Scientist: A glutamate on one of the target's helices faces the loops of our nanobody, with hydrophobic side chains nearby. The target is a polymerase nucleotidyl transferase domain-containing protein from Armatimonadetes bacterium CG07_land_8_20_14_0_80_59_28.

Target sequence: MTATEITTVAQRFRDALTENGISVSAIYLFGSHLNGVPHRGSDIDLCVVSKCLGDDDFEDMVIINQIGKKVAAEIEAFPVSEEESKAPLDPFIAHALSKGKRIL

Starting nanobody: QVQLQESGGGLEQAGDSLRLSCAASGLTSSVVIAGWFRQAPGKEREFVAYILLVVGITYYTNSVKGRFTISRDNAKNTVYLQMNSLKPEDTAVYYCARKEQYGGPTRPEEYDYWGQGTQVTVSS

Predicted complex (target, then binder):
């Protein structure tokens, strides 16, 4: 997918999240689509920053990914609270935010 | 304004099925989540299930997975809880609830609107 196509998918995902009561502060792209070596079946790896997320990472992960799959099957989403986006504690999230690109 | 009315409660035997309904009136487009909670005597109100009204995505507490199904009929502004394989431990007053934002949908204090409850009693 092109960068424009990925941004369009991310915009649709944000809109779907918002329709379901999940406001979005930011979306970061990371992984293979950021690094320029995607292949067929590559996931679109997104961190979703929201004030509505962070109470239960497992539940949040399940819900936002179920919404994401209705937008595009390639979406793999990771919930990030606004607090964690500013001071990440999870090494995976810290890496994704530091090496990723904010696209929304 | 927003009014929720549960129905369908009753006395059942273990192994039986029961379907609860929650009809809503006065909803706005900002109401996006519906939930079922239950409260047994002497216990706090606990989460059972919720549904995202727009997309129909559901979430359940572990003790009811595979036995209970939450669903909605948006044309009727009604949410259902199908309860199969009932156990005495399911005995409680069941409440439906609605909320405007996602955050904390398993926590009863996060819900904006509540029904008055319907009693479900399951004998062994």
């Amino acid at each position: 997918m092109t960068a424009t196509e990925i941004t369009t998918v991310a915009q649709r995902f944000r809109d779907a999240l918002t329709e379901n009561g999940i406001s979005v502060s930011a979306i970061y792209l990371f992984g293979s689509h950021l690094n320029g070596v995607p292949h067929r079946g590559s996931d679109i790896d997104l961190c979703v920053v929201s004030k509505c997320l962070g109470d239960d990472d497992f539940e949040d992960m399940v819900i936002i990914n179920q919404i994401g799959k209705k937008v595009a099957a390639e979406i793999e989403a990771f919930p990030v609270s606004e607090e964690e986006s500013k001071a990440p504690l999870d090494p995976f999230i810290a890496h994704a935010l530091s090496k990723g690109k904010r696209i929304l | 304004q927003v009014q929720l009315q549960e129905s369908g409660g009753g006395l059942e035997q273990a192994g039986d099925s029961l379907r609860l309904s929650c009809a809503a009136s006065g909803l706005t487009s900002s109401v996006v989540i519906a939930g079922w909670f239950r409260q047994a005597p002497g216990k706090e109100r606990e989460f059972v299930a919720y549904i995202l009204l727009v997309v129909g995505i559901t979430y359940y507490t572990n003790s009811v997975k595979g036995r209970f199904t939450i669903s909605r009929d948006n044309a009727k502004n009604t949410v259902y809880l199908q309860m199969n394989s009932l156990k005495p431990e399911d005995t409680a007053v069941y409440y439906c609830a609605r909320k405007e934002q996602y955050g904390g949908p398993t926590r009863p204090e996060e819900y904006d609107y509540w029904g008055q409850g319907t009693q479900v009693t399951v004998s062994s």

Colleague: That glutamate is target E59, numbering sequentially along each chain rather than by an antibody scheme. The binder's CDR2 lies against it and the helical residues N20, I63, Q66, I67 and K70, while CDR3 reaches G21, I22, L53, D55 and D60. Every structure and outcome here is computed, and no affinity is measured. Each design is compared with the template, the best so far, and replaces it only by improving on it.

Scientist: I'm thinking about V54A in the binder's CDR2. Is it worth it?

Colleague: Probably not; binding is predicted to fall. Valine only grazes target E19 and N20. Alanine settles against E19, and binder V32 gains contact with target G21, so the contacts don't explain the decline.

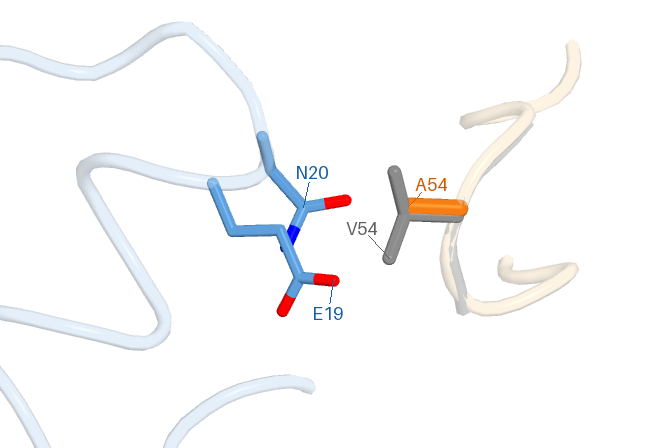
V54A beside target E19 and N20, with the old side chain gray, the new one orange and target residues blue. These views use one predicted model apiece and draw its polar contacts as dashes; only those that persist from model to model count as bonds in the text.

Scientist: Is binding lower or higher after V54G?

Colleague: Much lower, by prediction. The light touch on target E19 and N20 gives way to a complex with no reliable placement. Glycine frees the backbone, so it may loosen CDR2.

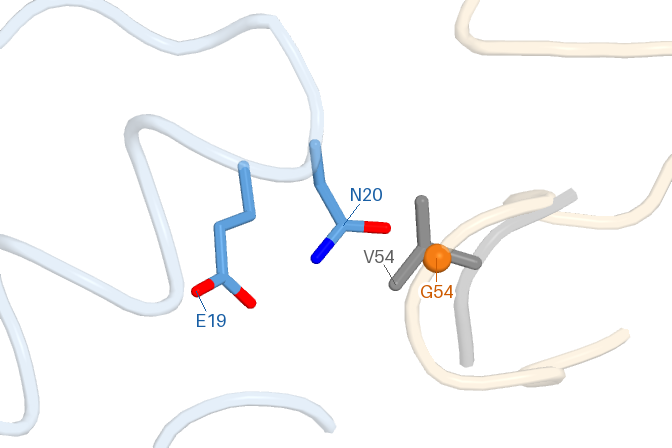
V54G with target E19 and N20.

Scientist: Would you call Y50H, also in CDR2, a stronger or weaker binder?

Colleague: Weaker, as modelled. Tyrosine hydrogen-bonds to target E59 and packs against E59 and I63. Histidine keeps the bond but loses the packing, suggesting that the larger ring contributes too.

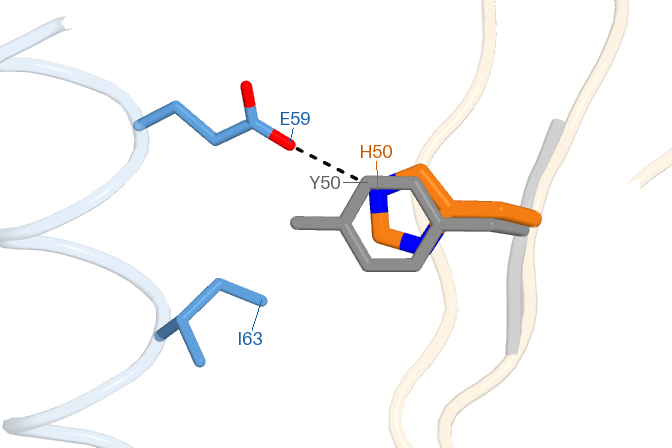
Y50H with target E59 and I63.

Scientist: Does Y102N, in CDR3, bind more tightly than the template?

Colleague: No; predicted binding is far weaker. Tyrosine lies against target I22, L53 and I63 and hydrogen-bonds to D60, while its backbone pairs with that of G21. Asparagine yields no dependable pose, perhaps because it is too short and polar to cover that patch.

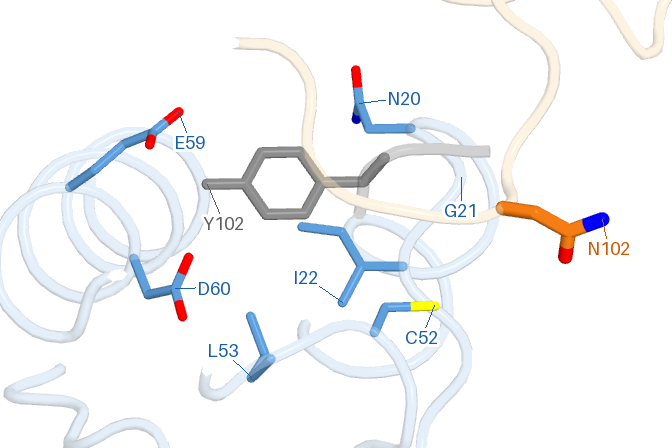
Y102N laid onto the template's pose, with target residues including G21, I22, L53 and D60.

Scientist: Is R107H, further along CDR3, worth making?

Colleague: Not for binding; little change is expected. Arginine's salt bridge with target D55 becomes a hydrogen bond from histidine. A polar partner apparently suffices, but the template keeps arginine.

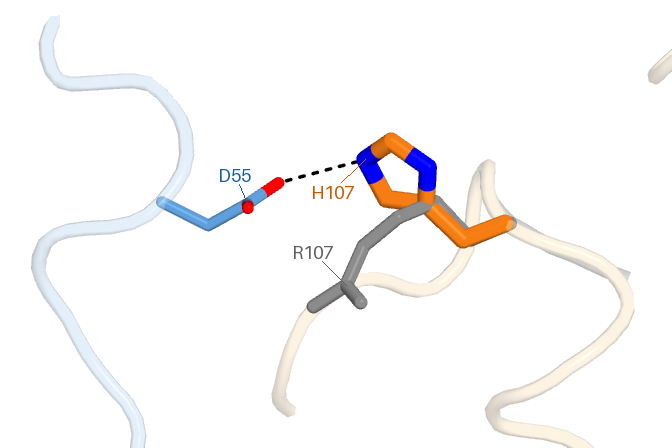
R107H with target D55.

Scientist: Does L52V in CDR2 lower or raise binding?

Colleague: It lowers predicted binding sharply. Leucine rests on target N20 and I67, whereas valine leaves the complex unresolved. The shorter side chain may fail to span them.

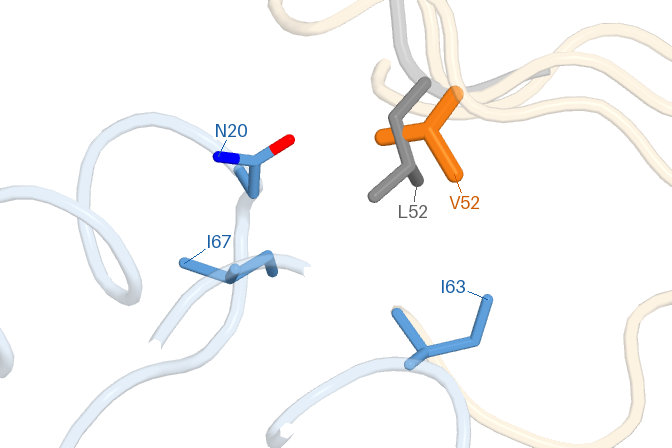
L52V with target N20, I63 and I67.

Scientist: Would Y102S make a stronger or weaker binder?

Colleague: A much weaker one, computationally. Tyrosine's contacts around target I22 and D60 give way to an uncertain pose. Serine retains a hydroxyl but presumably lacks the necessary reach and nonpolar surface.

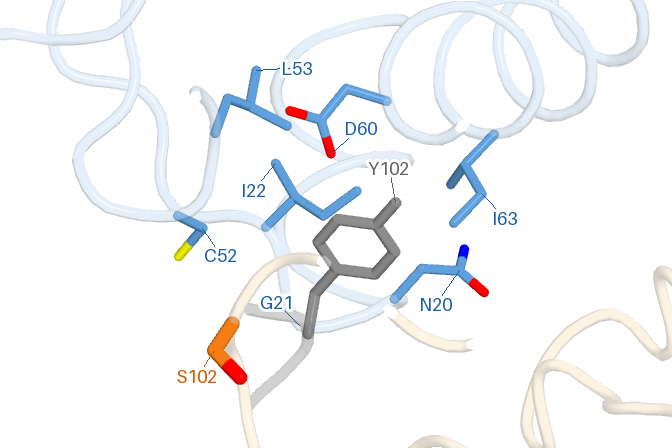
Y102S with target residues including G21, I22, L53, D60 and I63.

Scientist: Does Y50K bind more tightly than the template?

Colleague: No; modelled binding is weaker. Lysine forms a salt bridge with target E59 but gives up the ring's packing on E59 and I63. Neighbours shift too: binder V32, L52 and V54 pick up target G21, I63 and N20 respectively, while binder L52 and V55 lose N20 and binder I57 loses I67. Complementary charge seems not to replace tyrosine's fit.

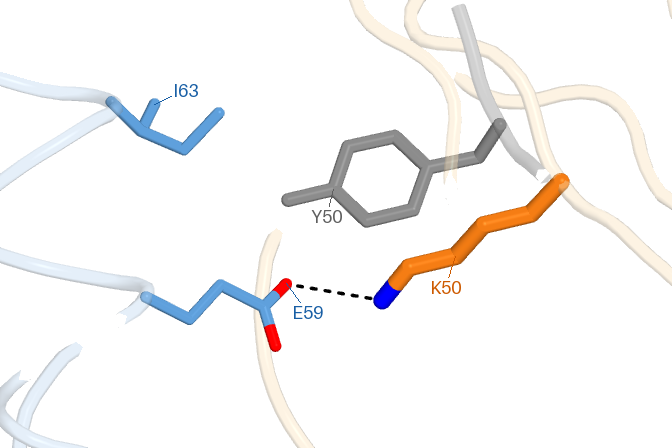
Y50K with target E59 and I63.

Scientist: What about L52I? Is that worthwhile?

Colleague: Probably not; a large loss is predicted. No convincing pose replaces leucine's fit against target N20 and I67. Isoleucine is the same size but, like valine, branches next to the backbone, so shape seems to matter.

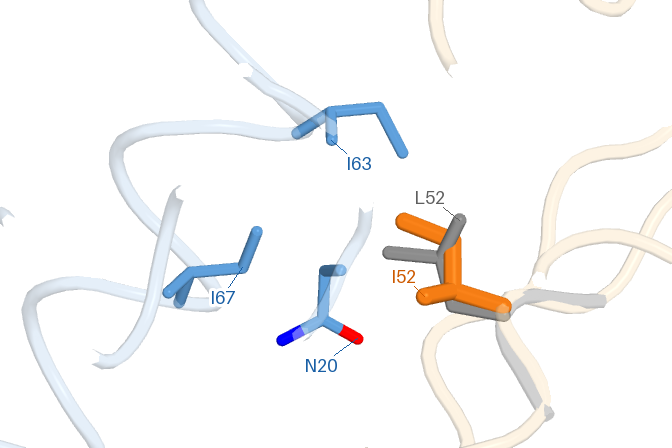
L52I laid onto the template's pose, with target N20, I63 and I67.

Scientist: Is binding lower or higher after V32A in CDR1?

Colleague: Neither; the prediction is essentially the same. Alanine touches target N20 as valine does. Binder Y50 loses its packing on target E59 and I63, and binder I57 on I67, so lost packing doesn't always carry a cost. Valine stays.

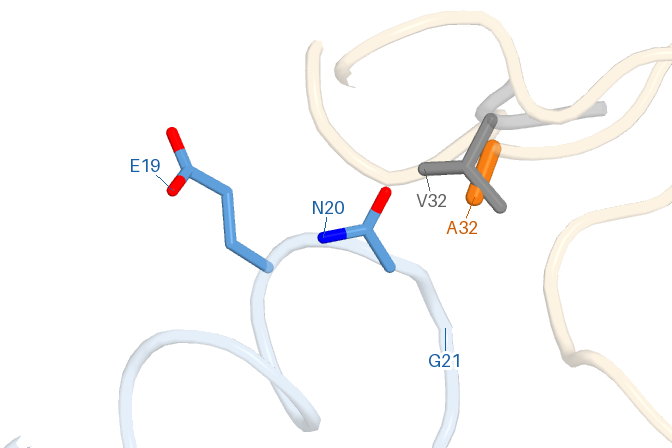
V32A with target E19, N20 and G21.

Scientist: Would you call V55I, in CDR2, stronger or weaker?

Colleague: Weaker, in the prediction. Both side chains lie against target N20 and K70. The extra carbon finds no new partner, and the contacts leave the loss unexplained.

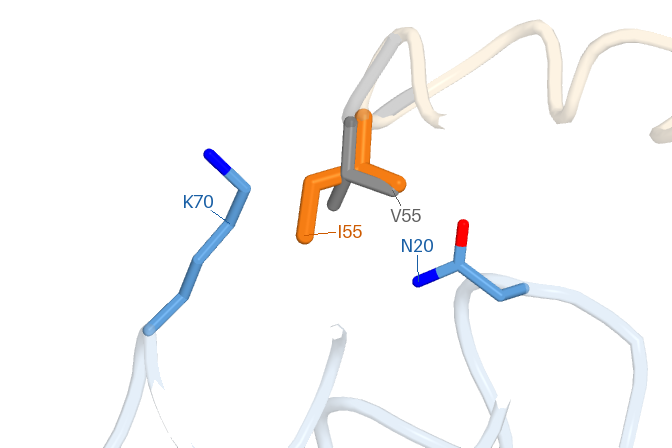
V55I with target N20 and K70.

Scientist: Does L52E tighten binding relative to the template?

Colleague: No; it is expected to weaken it greatly. Leucine's packing on target N20 and I67 gives way to no trustworthy arrangement. Burying a carboxylate beside I67 is probably costly, though the nonpolar replacements fare badly too.

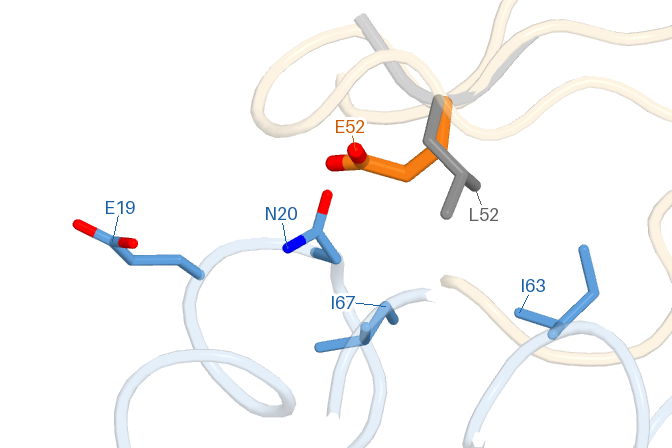
L52E laid onto the template's pose, with target E19, N20, I63 and I67.

Scientist: Is E100L in CDR3 worth a try?

Colleague: Probably not; predicted binding drops. Glutamate only brushes target G21, yet with leucine the binder's placement becomes doubtful. So faint a contact doesn't account for that.

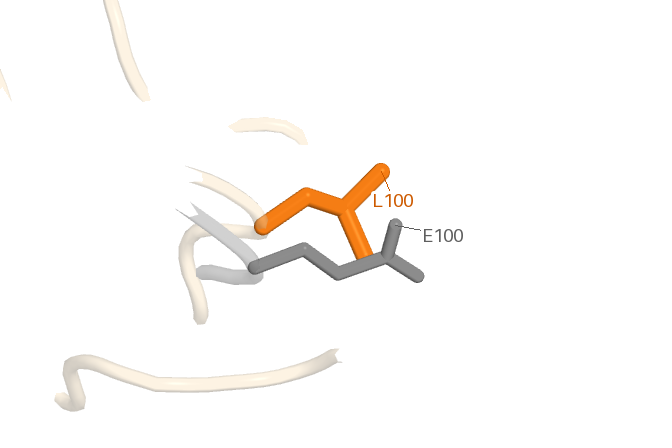
E100L, with no target residue close enough to draw.

Scientist: Does V54I take binding lower or higher?

Colleague: Lower, as computed. Isoleucine rests on target E19, where valine only skims E19 and N20. With smaller and larger replacements both losing, valine may simply suit the loop's shape.

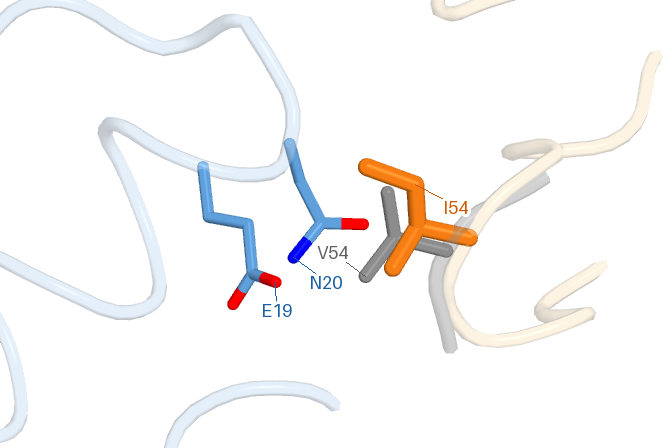
V54I with target E19 and N20.

Scientist: Would D112A in CDR3 give a stronger or weaker binder?

Colleague: A stronger one, by prediction, and it becomes the template. Neither aspartate nor alanine touches the target consistently, so any explanation is indirect. Removing a negative charge might ease the approach to an acidic site, or alter how CDR3 sits.

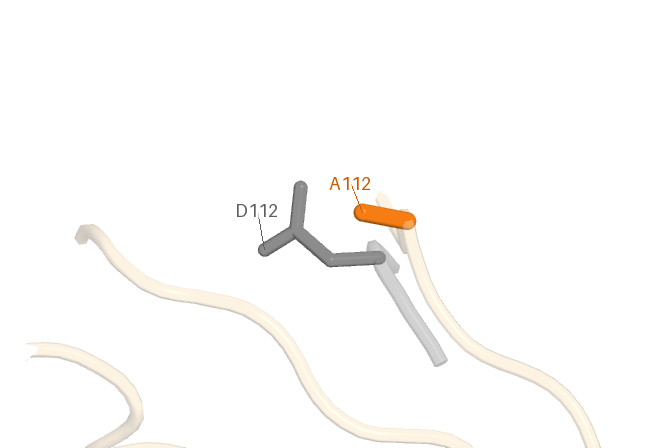
D112A, with no target residue close enough to draw.

Scientist: Does adding P105A, in the same loop, give tighter binding than this template?

Colleague: Yes, tighter binding is predicted, and the template now carries D112A/P105A. Proline packs against target E59, which alanine hardly reaches, but binder Y102 gains packing on target D60. Releasing proline's backbone constraint may let the tyrosine settle better.

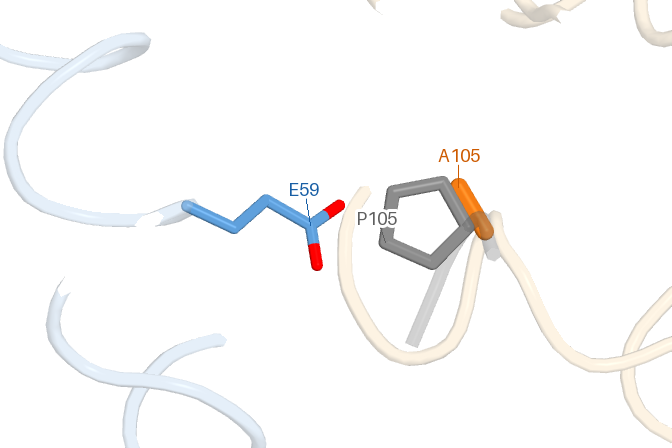
P105A with target E59.

Scientist: Is Y102K worth adding?

Colleague: Not for binding; about the same is expected, so tyrosine stays. Lysine keeps the backbone bond to target G21 and packing on I22 and I63. It trades packing on target L53 and D60 for E59, and the D60 hydrogen bond for salt bridges with E59 and D60. Binder Q101 also meets target C52. A long, partly nonpolar chain with a positive tip apparently does what asparagine and serine cannot.

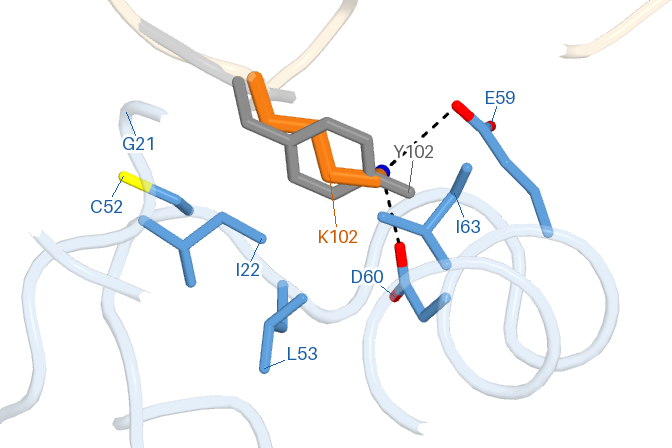
Y102K with target residues including G21, I22, E59, D60 and I63.

Scientist: Is binding lower or higher with Y102W?

Colleague: Lower, as modelled. Tryptophan keeps the hydrogen bonds to target G21 and D60 and packing on I22 and I63, but leans on E59 instead of L53 and D60. Binder V55 gains a backbone hydrogen bond to target N20, while binder Y50 loses packing on I63 and binder Y59 on E59. The broader ring may nudge CDR2 aside.

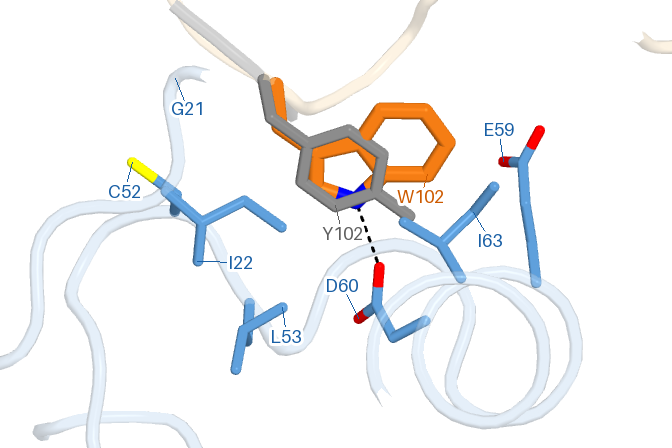
Y102W with target residues including G21, I22, E59, D60 and I63.

Scientist: On the current template, would Y50K be stronger or weaker?

Colleague: Far weaker, by prediction. Tyrosine's hydrogen bond to target E59 and packing on E59 and I63 give way to no credible pose. The penalty exceeds that on the starting design, so it seems to depend on the CDR3 background.

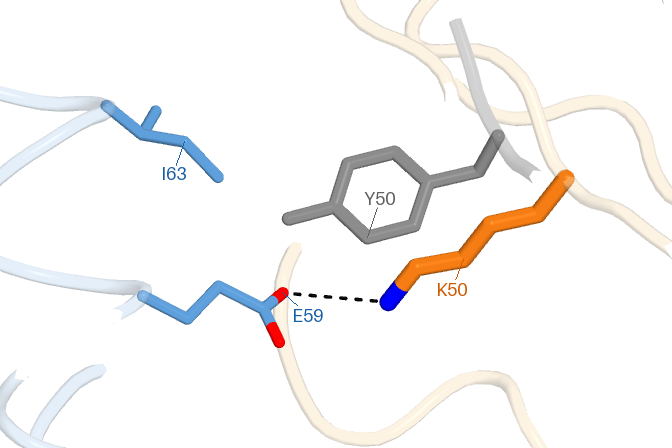
Y50K with target E59 and I63.

Scientist: Which design comes out best overall?

Colleague: D112A/P105A, with a confidently modelled interface and predicted binding far better than the start.

Final sequence: QVQLQESGGGLEQAGDSLRLSCAASGLTSSVVIAGWFRQAPGKEREFVAYILLVVGITYYTNSVKGRFTISRDNAKNTVYLQMNSLKPEDTAVYYCARKEQYGGATRPEEYAYWGQGTQVTVSS

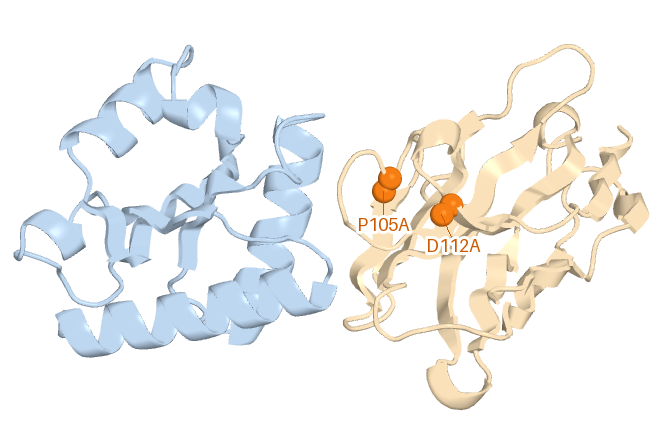
The final complex, with the target pale blue, the binder pale orange and the side chains that differ from the start as orange spheres.

Scientist: So what does this target want from a binder?

Colleague: The predictions favor closely fitted CDR2 side chains against its helices. That means binder Y50 hydrogen-bonding to target E59 and covering I63, and binder L52 against target N20, I63 and I67, with valines at 54 and 55. Binder I57 and Y59 add packing, though neither is varied.

In CDR3, they favor tyrosine at 102, or comparably lysine, long enough to cover target I22 and I63 and bond to D60 while its backbone pairs with G21. Arginine or histidine at 107 serves target D55, and alanine is preferred at 105 and 112. They argue against short polar residues or tryptophan at 102, histidine or lysine at 50, valine, isoleucine or glutamate at 52, and leucine at 100, and against resizing the valines of CDR2, especially to glycine at 54.